The target is a YdcF family protein from Halobacteria: MVIVTLGCRTRTPLEVTHLRGRVDVSIETFRENDAPCLLFTGGVTHPAARQPECVLMKNYAVRSGTSPDRIILENRALDTIGNGYFSRLLVENLPRTTDRVTLVTSDYHLERATYIFEQCYGPDYDMLPIPYSGTPLETAGQETRSLRQAKSFFDGITPGDIESIGERLIENHDYYDHGRTVSLPIEGA

The starting design is a 63-residue minibinder: MSDKYKKVIALYKQGDEEREVPALQDKDGEYYVEDDDGELYTLEAYLDSLGEVESYEIKEVEQ

Here is the predicted structure of the unmutated complex.
């Protein structure tokens, strides 16, 4: 099994609590299942951020006792669709004995994240969503609209067709720069 | 202030000027700034909202 944990922005104490809570759930799951590794996904989503979300998650996990050798970083994702797409590219190259992907995020986000990951990974992978349960972020009120937008993004793409997903990301998603995955959005106050 | 925070000073450079802001550090090392309404934002989010901040460092408050 591989455990994939989604980052989030950290502008407020509640957002920091969610980032850390997601990591705590993933570490607990990692230990309980004797999983081979943890994958933290999330890039630089804020102009003043000094490090990608996945690095913040790794630093917290290491401070909490996790060996850095057990952590894989996915640092190009700028949103949840990117989390699914870019983590899928890493996971397919891992040595593993199972097709199970454990997906960790906040409970209010789990439905949309699971949908997106099922589209990116396809039927060859078995998704096991596990929530961090805490006070919902203010963005939780946007989840129904955002799920509809995600469904529109994947319309006409066969689940797991990573080439078509990558092409659509480049062409249709404002955060990603025409075939380069290292461009950062310059947004903020 | 809550007992769960340690008071610190954030020193930052905005353009050519050196400035300070009181900040709070949680037990896991994140820094926050309190606005006039008592709402907390991470130090980096606060500094981003100011614009043109090049760098910052933390100075502990002496007891």
């Amino acid at each position: 099994m591989v455990i994939v944990t989604l980052g989030c922005r950290t502008r407020t104490p509640l957002e920091v609590t969610h980032l850390r809570g997601r990591v705590d759930v993933s570490i607990e799951t990692f230990r309980e299942n004797d999983a081979p590794c943890l994958l933290f996904t999330g890039g630089v989503t804020h102009p003043a951020a000094r490090q990608p979300e996945c690095v913040l998650m790794k630093n917290y996990a290491v401070r909490s006792g996790t060996s850095p050798d057990r952590i894989i970083l996915e640092n190009r994702a700028l949103d949840t669709i990117g989390n699914g797409y870019f983590s899928r590219l890493l996971v397919e190259n891992l040595p593993r004995t199972t097709d199970r992907v454990t997906l960790v995020t906040s409970d209010y986000h789990l439905e949309r994240a699971t949908y997106i990951f099922e589209q990116c990974y396809g039927p060859d992978y078995d998704m096991l969503p596990i929530p961090y349960s805490g006070t919902p972020l203010e963005t939780a009120g946007q989840e129904t609209r955002s799920l509809r937008q995600a469904k529109s993004f994947f319309d006409g793409i066969t689940p797991g067709d990573i080439e078509s997903i990558g092409e659509r990301l480049i062409e249709n998603h404002d955060y990603y720069d025409h075939g380069r995955t290292v461009s950062l959005p310059i947004e903020g106050a | 202030m809550s007992d769960k925070y340690k008071k610190v000073i954030a020193l930052y450079k905005q353009g050519d000027e050196e400035r300070e802001v009181p900040a709070l550090q949680d037990k896991d090392g994140e820094y926050y700034v309190e606005d006039d309404d008592g709402e907390l934002y991470t130090l980096e989010a606060y500094l981003d909202s100011l614009g043109e901040v090049e760098s910052y460092e933390i100075k502990e408050v002496e007891q």

The target's site combines helix residues, including Pro13, Val16, Arg20, Tyr60 and Arg63, with loops spanning Thr10 to Thr12 and Thr45 to Arg50. All structures and binding effects here are computed, not measured.

Problem: Binder Asp48, in the helix, rests against target His46 and Ala48. What does D48Q do?

Solution: It is expected to reduce affinity, and no reliable pose emerges. The longer, neutral glutamine may suit this loop less well.

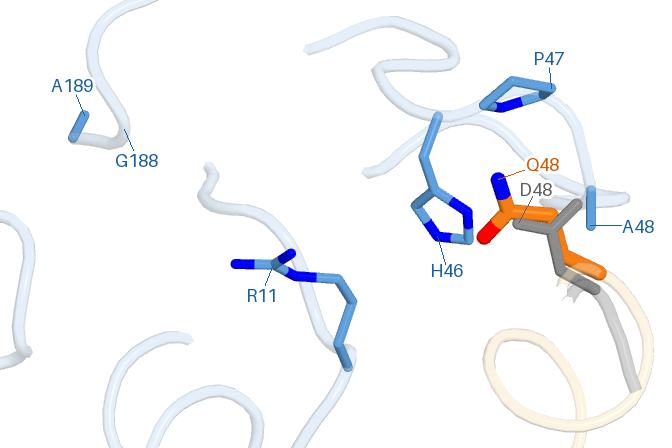
D48Q near target His46 and Ala48, with the old side chain gray, the new one orange and target residues blue. These views use one predicted model apiece and draw its polar contacts as dashes; the description keeps to bonds found in a majority of the models.

Problem: Binder Glu44, also in the helix, only grazes target His46 and Ala48 to Arg50. How does E44S fare?

Solution: It is predicted to boost binding and becomes the best design so far. Ser44 packs against target His46, though binder Tyr41 and Tyr56 lose their packing on target Thr12 and Arg50. A small side chain probably lets the helix settle against the loop.

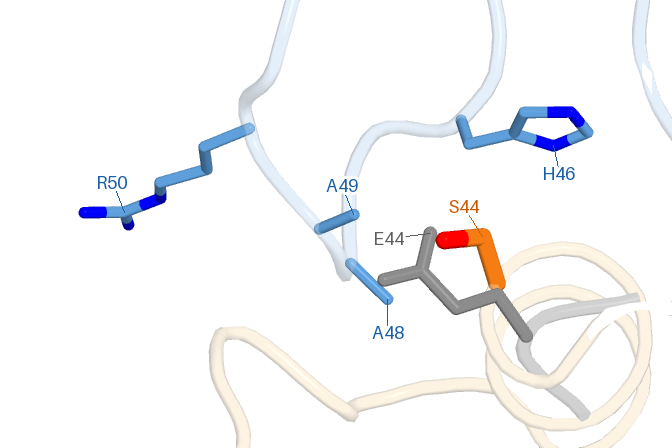
E44S beside target His46, Ala48, Ala49 and Arg50.

Problem: Binder Tyr56, in the fifth strand, now just brushes target Ala49. What follows from Y56W?

Solution: Predicted affinity is about the same, so tyrosine stays. The larger ring lies against target Arg50, but binder Asp48 loses a hydrogen bond to target His46, perhaps cancelling the gain.

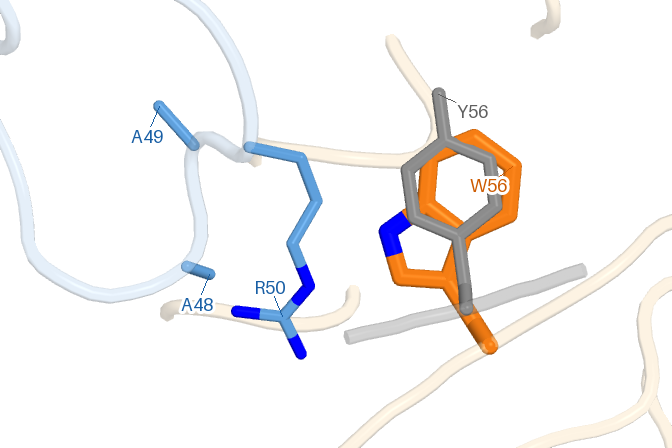
Y56W with target Ala48, Ala49 and Arg50.

Problem: Binder Ser44 sits against target His46. What is the effect of S44T?

Solution: The change is expected to reduce affinity. Thr44 only skims the target, and the Asp48 hydrogen bond to target His46 goes, although binder Thr42 gains one to the backbone of target Arg11. The added methyl may prevent a close fit.

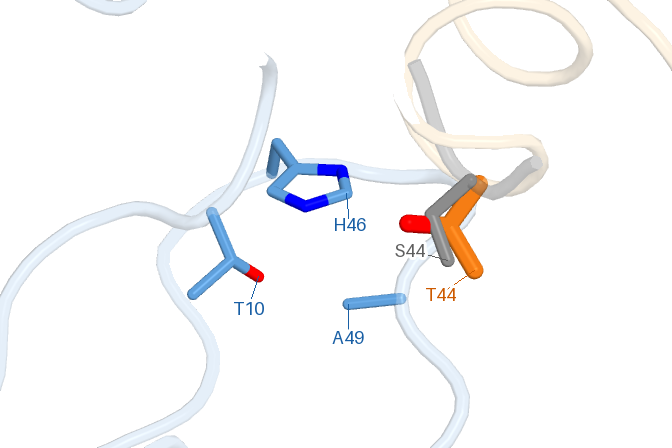
S44T near target Thr10, His46 and Ala49.

Problem: Binder Tyr5 has no lasting target contact, Asp26 in the second strand forms a salt bridge with target Arg20, and Ser55 grazes target Ala48. How does Y5F/D26N/S55T compare?

Solution: This variant is predicted to diminish binding sharply, and its placement is uncertain. Neutralizing the partner of Arg20 is a plausible cause, but no change is tested alone.

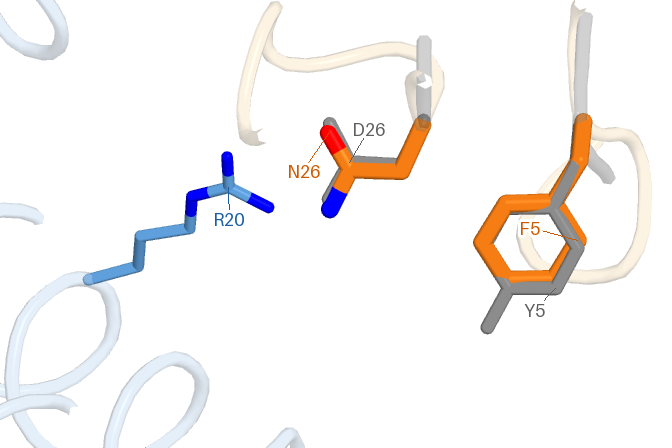
D26N and Y5F laid onto the earlier design's pose, with target Arg20.

Problem: Binder Val53, in a loop, lightly touches target Ala48. What happens with V53M?

Solution: Affinity is expected to fall. Met53 merely brushes target Ala49, while binder Tyr41 regains packing on target Thr12. A flexible, unbranched chain may add length without a snug fit.

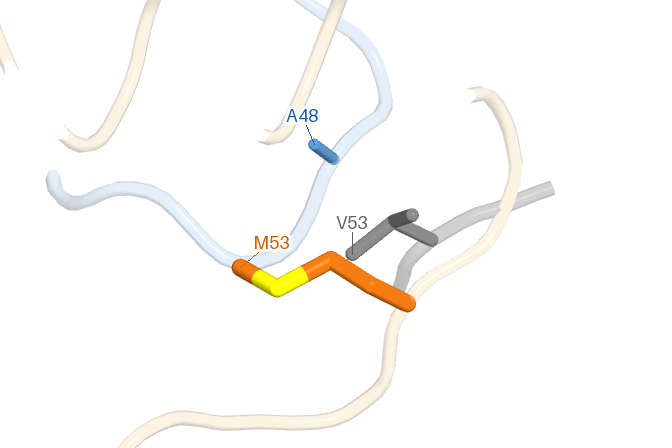
V53M beside target Ala48.

Problem: Binder loop residue Asp28 packs on target Arg20 and Tyr60, forms a salt bridge with Arg20 and has a backbone hydrogen bond to Arg63. In the fifth strand, Glu54 makes a backbone hydrogen bond to target Arg50, and Tyr56 brushes target Ala49. What does D28Y/E54Q/Y56W do?

Solution: It is expected to enhance affinity, and all three changes are carried forward. Tyr28 keeps only the packing on Arg20 and Tyr60, Gln54 has no steady contact, and Trp56 packs on Ala49 and hydrogen-bonds to its backbone. Binder Asp48 loses its bond to target His46. Broader aromatic surfaces may outweigh the lost polar contacts, but credit cannot be assigned, and Y56W alone made little difference.

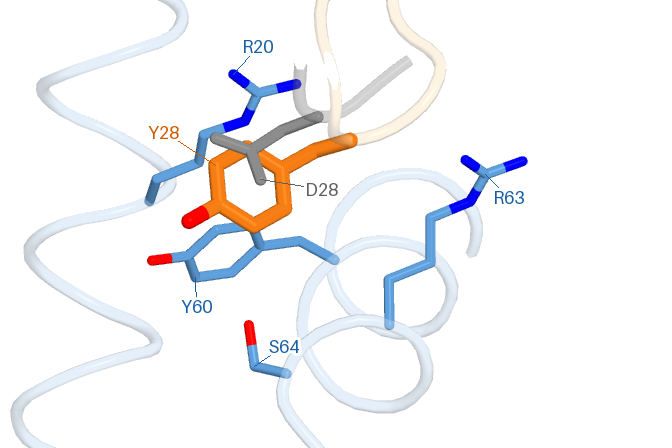
D28Y among target Arg20, Tyr60, Arg63 and Ser64.

Problem: Binder Glu30, in the third strand, leans on target Val16. What comes of E30K?

Solution: A large drop in affinity is predicted, with no trustworthy pose. Lysine brings positive charge near target Arg20, so repulsion is a likely reason.

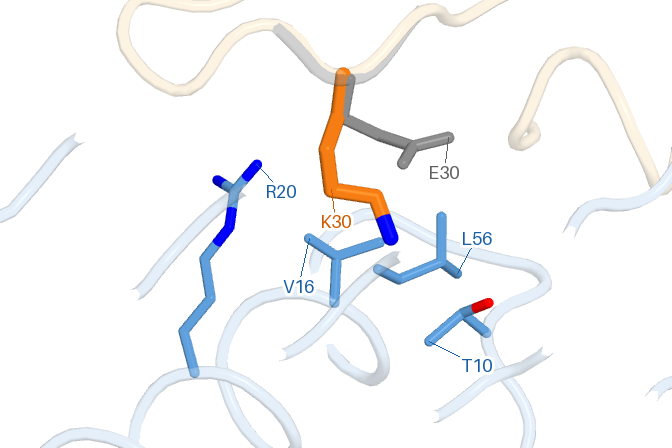
E30K laid onto the earlier design's pose, near target Val16 and Arg20.

Problem: Binder Thr42, in the fourth strand, packs on target Thr10 and Arg11, hydrogen-bonds to the Thr10 backbone and pairs backbone to backbone with Arg11. How does T42S fare?

Solution: It is predicted to diminish binding greatly, leaving the pose in doubt. Serine keeps the hydroxyl but lacks the methyl, which probably supplies packing and steadies the strand.

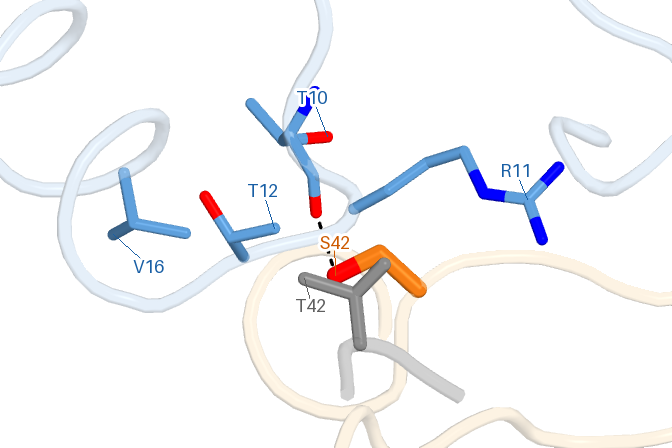
T42S with target Thr10, Arg11, Thr12 and Val16.

Problem: Binder Tyr28 lies against target Arg20 and Tyr60, third-strand Tyr32 covers target Pro13 and Val16, and helix residue Leu47 has no steady contact. What is the effect of Y28F/Y32I/L47M?

Solution: Much weaker binding is expected, and the variant cannot be placed with confidence. Losing the ring over Pro13 and Val16 may matter, though the changes cannot be separated.

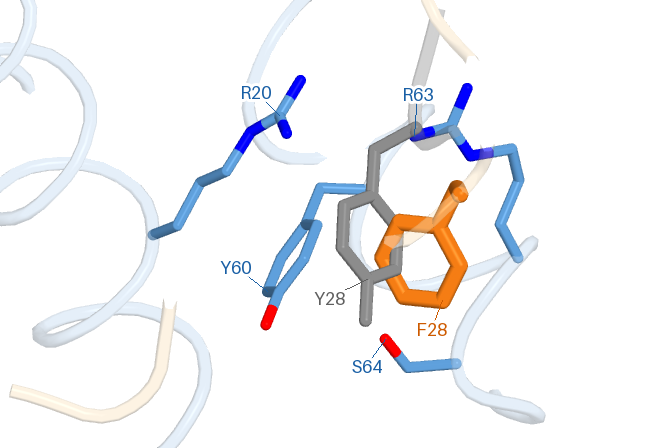
Y28F near target Arg20, Tyr60 and Arg63.

Problem: Binder Val53 makes only glancing contact with target Ala48. What does V53I do?

Solution: The change is predicted to boost binding, giving a new best design so far. Ile53 packs on Ala48 and makes a backbone hydrogen bond to target Arg50, and binder Asp48 recovers its bond to target His46. Unlike methionine, isoleucine adds reach while keeping valine's branching, which may explain the fit.

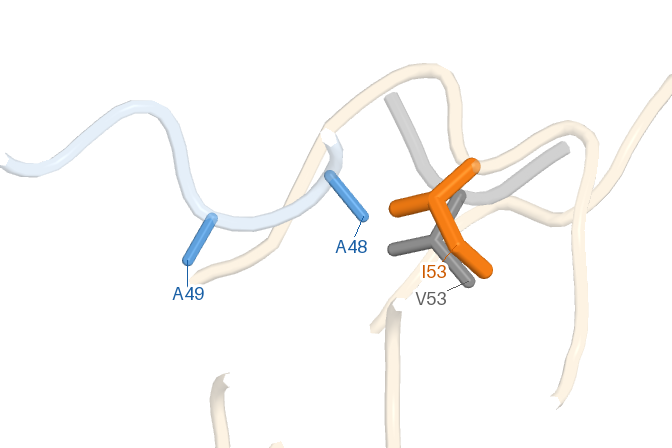
V53I beside target Ala48 and Ala49.

Problem: Binder loop residue Lys27 has a backbone hydrogen bond to target Arg63, and Glu30 packs on target Val16. Binder Asp48 packs on target His46 and hydrogen-bonds to it and to the target Ala48 backbone. How does K27R/E30D/D48L compare?

Solution: It is expected to reduce affinity greatly. Arg27 only grazes Arg63, Asp30 trades Val16 for a salt bridge with target Arg20, and Leu48 keeps just the packing on His46. Binder Trp56 gains a bond to the target Ala48 backbone, but Ser44 loses its packing and Ile53 its backbone bond. The lost hydrogen bonds may contribute, though no single change can be blamed.

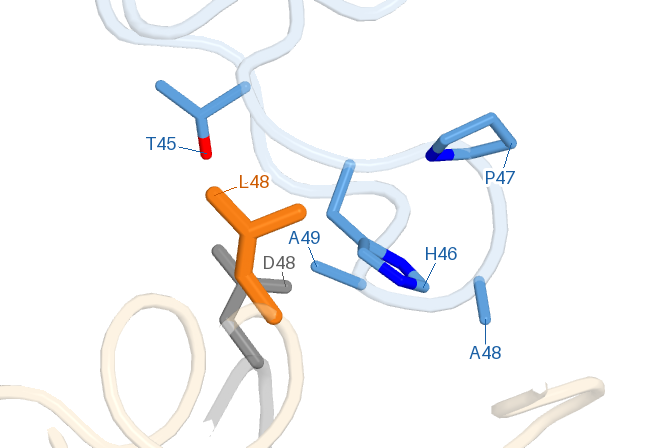
D48L against target His46, Pro47 and Ala48.

Problem: Binder Tyr32 covers target Pro13 and Val16, helix residue Ala45 packs on target Arg11, and Ile53 contacts target Ala48 and Arg50. What follows from Y32A/A45K/I53V?

Solution: Predicted binding falls steeply, and no dependable pose is found. The variant removes a ring, puts positive charge beside Arg11 and undoes an earlier gain, any of which could contribute.

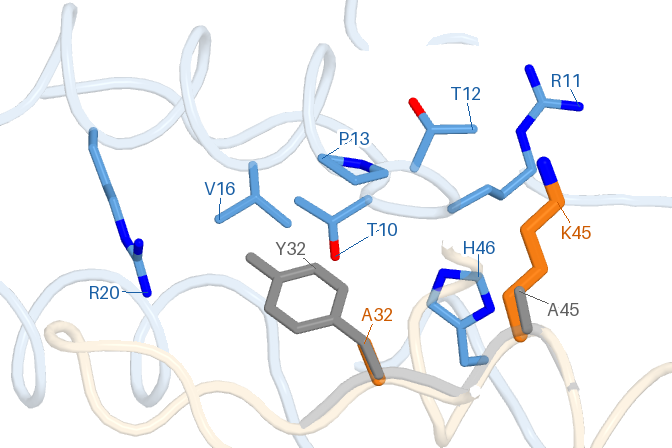
Y32A and A45K laid onto the earlier design's pose, with target Arg11, Pro13 and Val16.

Problem: Binder Ala45 rests on target Arg11. What happens with A45F?

Solution: Affinity is expected to stay about level, so alanine remains. Phe45 packs on target Arg11 and His46, and binder Thr42 gains packing on target Thr10, but Lys27 and Ile53 lose their backbone bonds to the target. Gains and losses seem to balance.

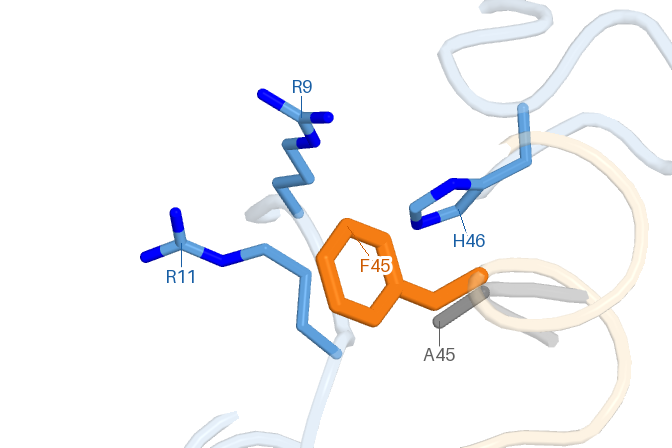
A45F near target Arg9, Arg11 and His46.

Problem: Binder Tyr41, in the fourth strand, skims target Arg11 and Thr12, Leu47 grazes target Ala48, and Asp48 hydrogen-bonds to target His46 and Ala48. What does Y41E/L47F/D48N do?

Solution: This combination is predicted to diminish binding severely, with no convincing pose. Losing the Asp48 charge may hurt, as D48Q also suggests, but the other changes could share responsibility.

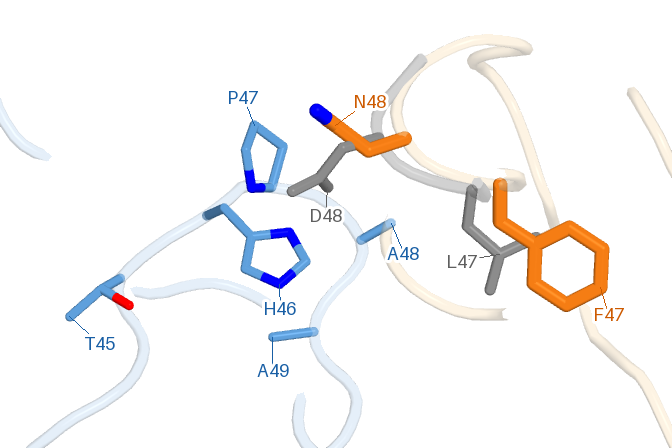
D48N and L47F by the target loop from Thr45 to Ala49.

Problem: Binder Asp48 bonds to target His46 and Ala48, Ile53 contacts target Ala48 and Arg50, and Gln54 brushes Arg50. How does D48E/I53Y/Q54D fare?

Solution: It is expected to reduce affinity by a wide margin. Glu48 keeps its His46 contacts and adds a salt bridge with target Arg11, Tyr53 packs on Ala48 and bonds to its backbone, and Asp54 has no lasting contact. Binder Thr42 gains a bond to the Arg11 backbone, while the bonds from binder 48 to Ala48 and from 53 to Arg50 disappear, along with Ser44's packing. These mixed contacts do not explain so large a drop.

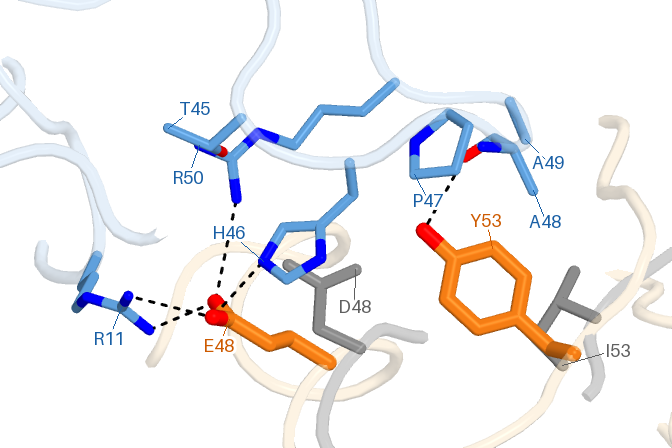
D48E and I53Y with target Arg11, His46, Ala48 and Arg50.

Problem: Binder Ser49, in the helix, makes no steady contact with the target. What comes of S49E?

Solution: Predicted binding is essentially unchanged, and serine is kept. Glu49 also stays clear of the target, which probably explains the tolerance.

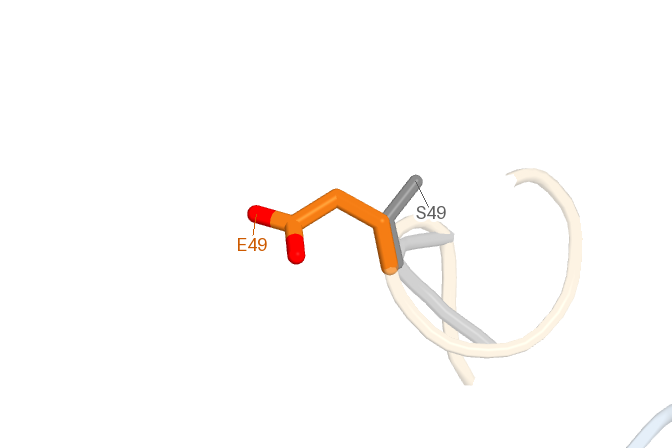
S49E, with no target residue close enough to be drawn.

Problem: Binder Tyr28 packs on target Arg20 and Tyr60. What is the effect of Y28Q?

Solution: It is predicted to diminish binding. Gln28 touches both residues and makes a backbone hydrogen bond to target Arg63, while binder Lys27 loses its own. A flat aromatic ring likely suits the arginine and tyrosine better than a flexible amide does.

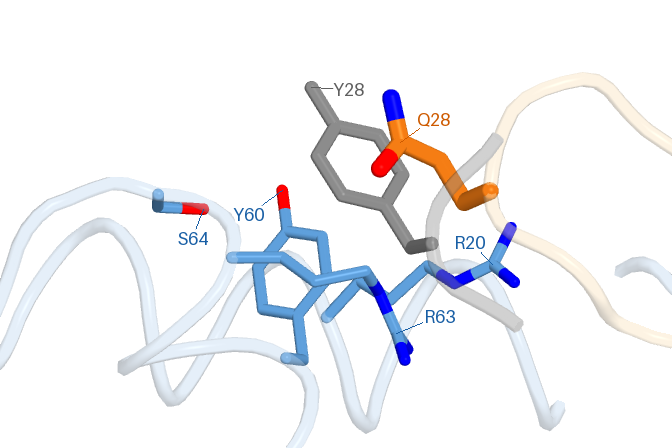
Y28Q among target Arg20, Tyr60, Arg63 and Ser64.

The best design overall carries D28Y/E44S/V53I/E54Q/Y56W, has a confidently modelled interface and is expected to bind far better than the start: MSDKYKKVIALYKQGDEEREVPALQDKYGEYYVEDDDGELYTLSAYLDSLGEIQSWEIKEVEQ

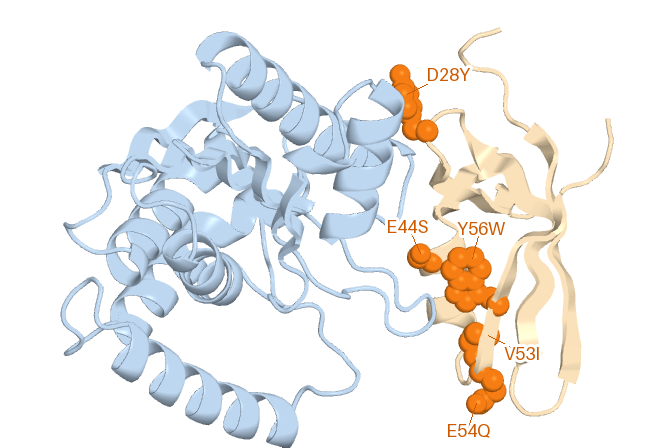
The final complex, with the target pale blue, the binder pale orange and side chains that differ from the start as orange spheres.

Against the target's helices, the predictions favor tyrosine at binder position 28, lying on target Arg20 and Tyr60, and glutamate over lysine at 30. The best design also retains Asp26 for the Arg20 salt bridge, Lys27's backbone bond to Arg63, and Tyr32 and Leu40 over Pro13, though none is tested alone. At target Thr10 and Arg11, the predictions favor threonine at binder 42, with its methyl as well as its hydroxyl, while 45 accepts alanine or phenylalanine.

Along the target loop from His46 to Arg50, they favor a small serine at binder 44, a short, hydrogen-bonding aspartate at 48 and a branched isoleucine at 53, with tyrosine or tryptophan at 56. They argue against positive charge near target Arg20, trimming binder Thr42, enlarging Ser44, methionine at 53 and replacing Asp48.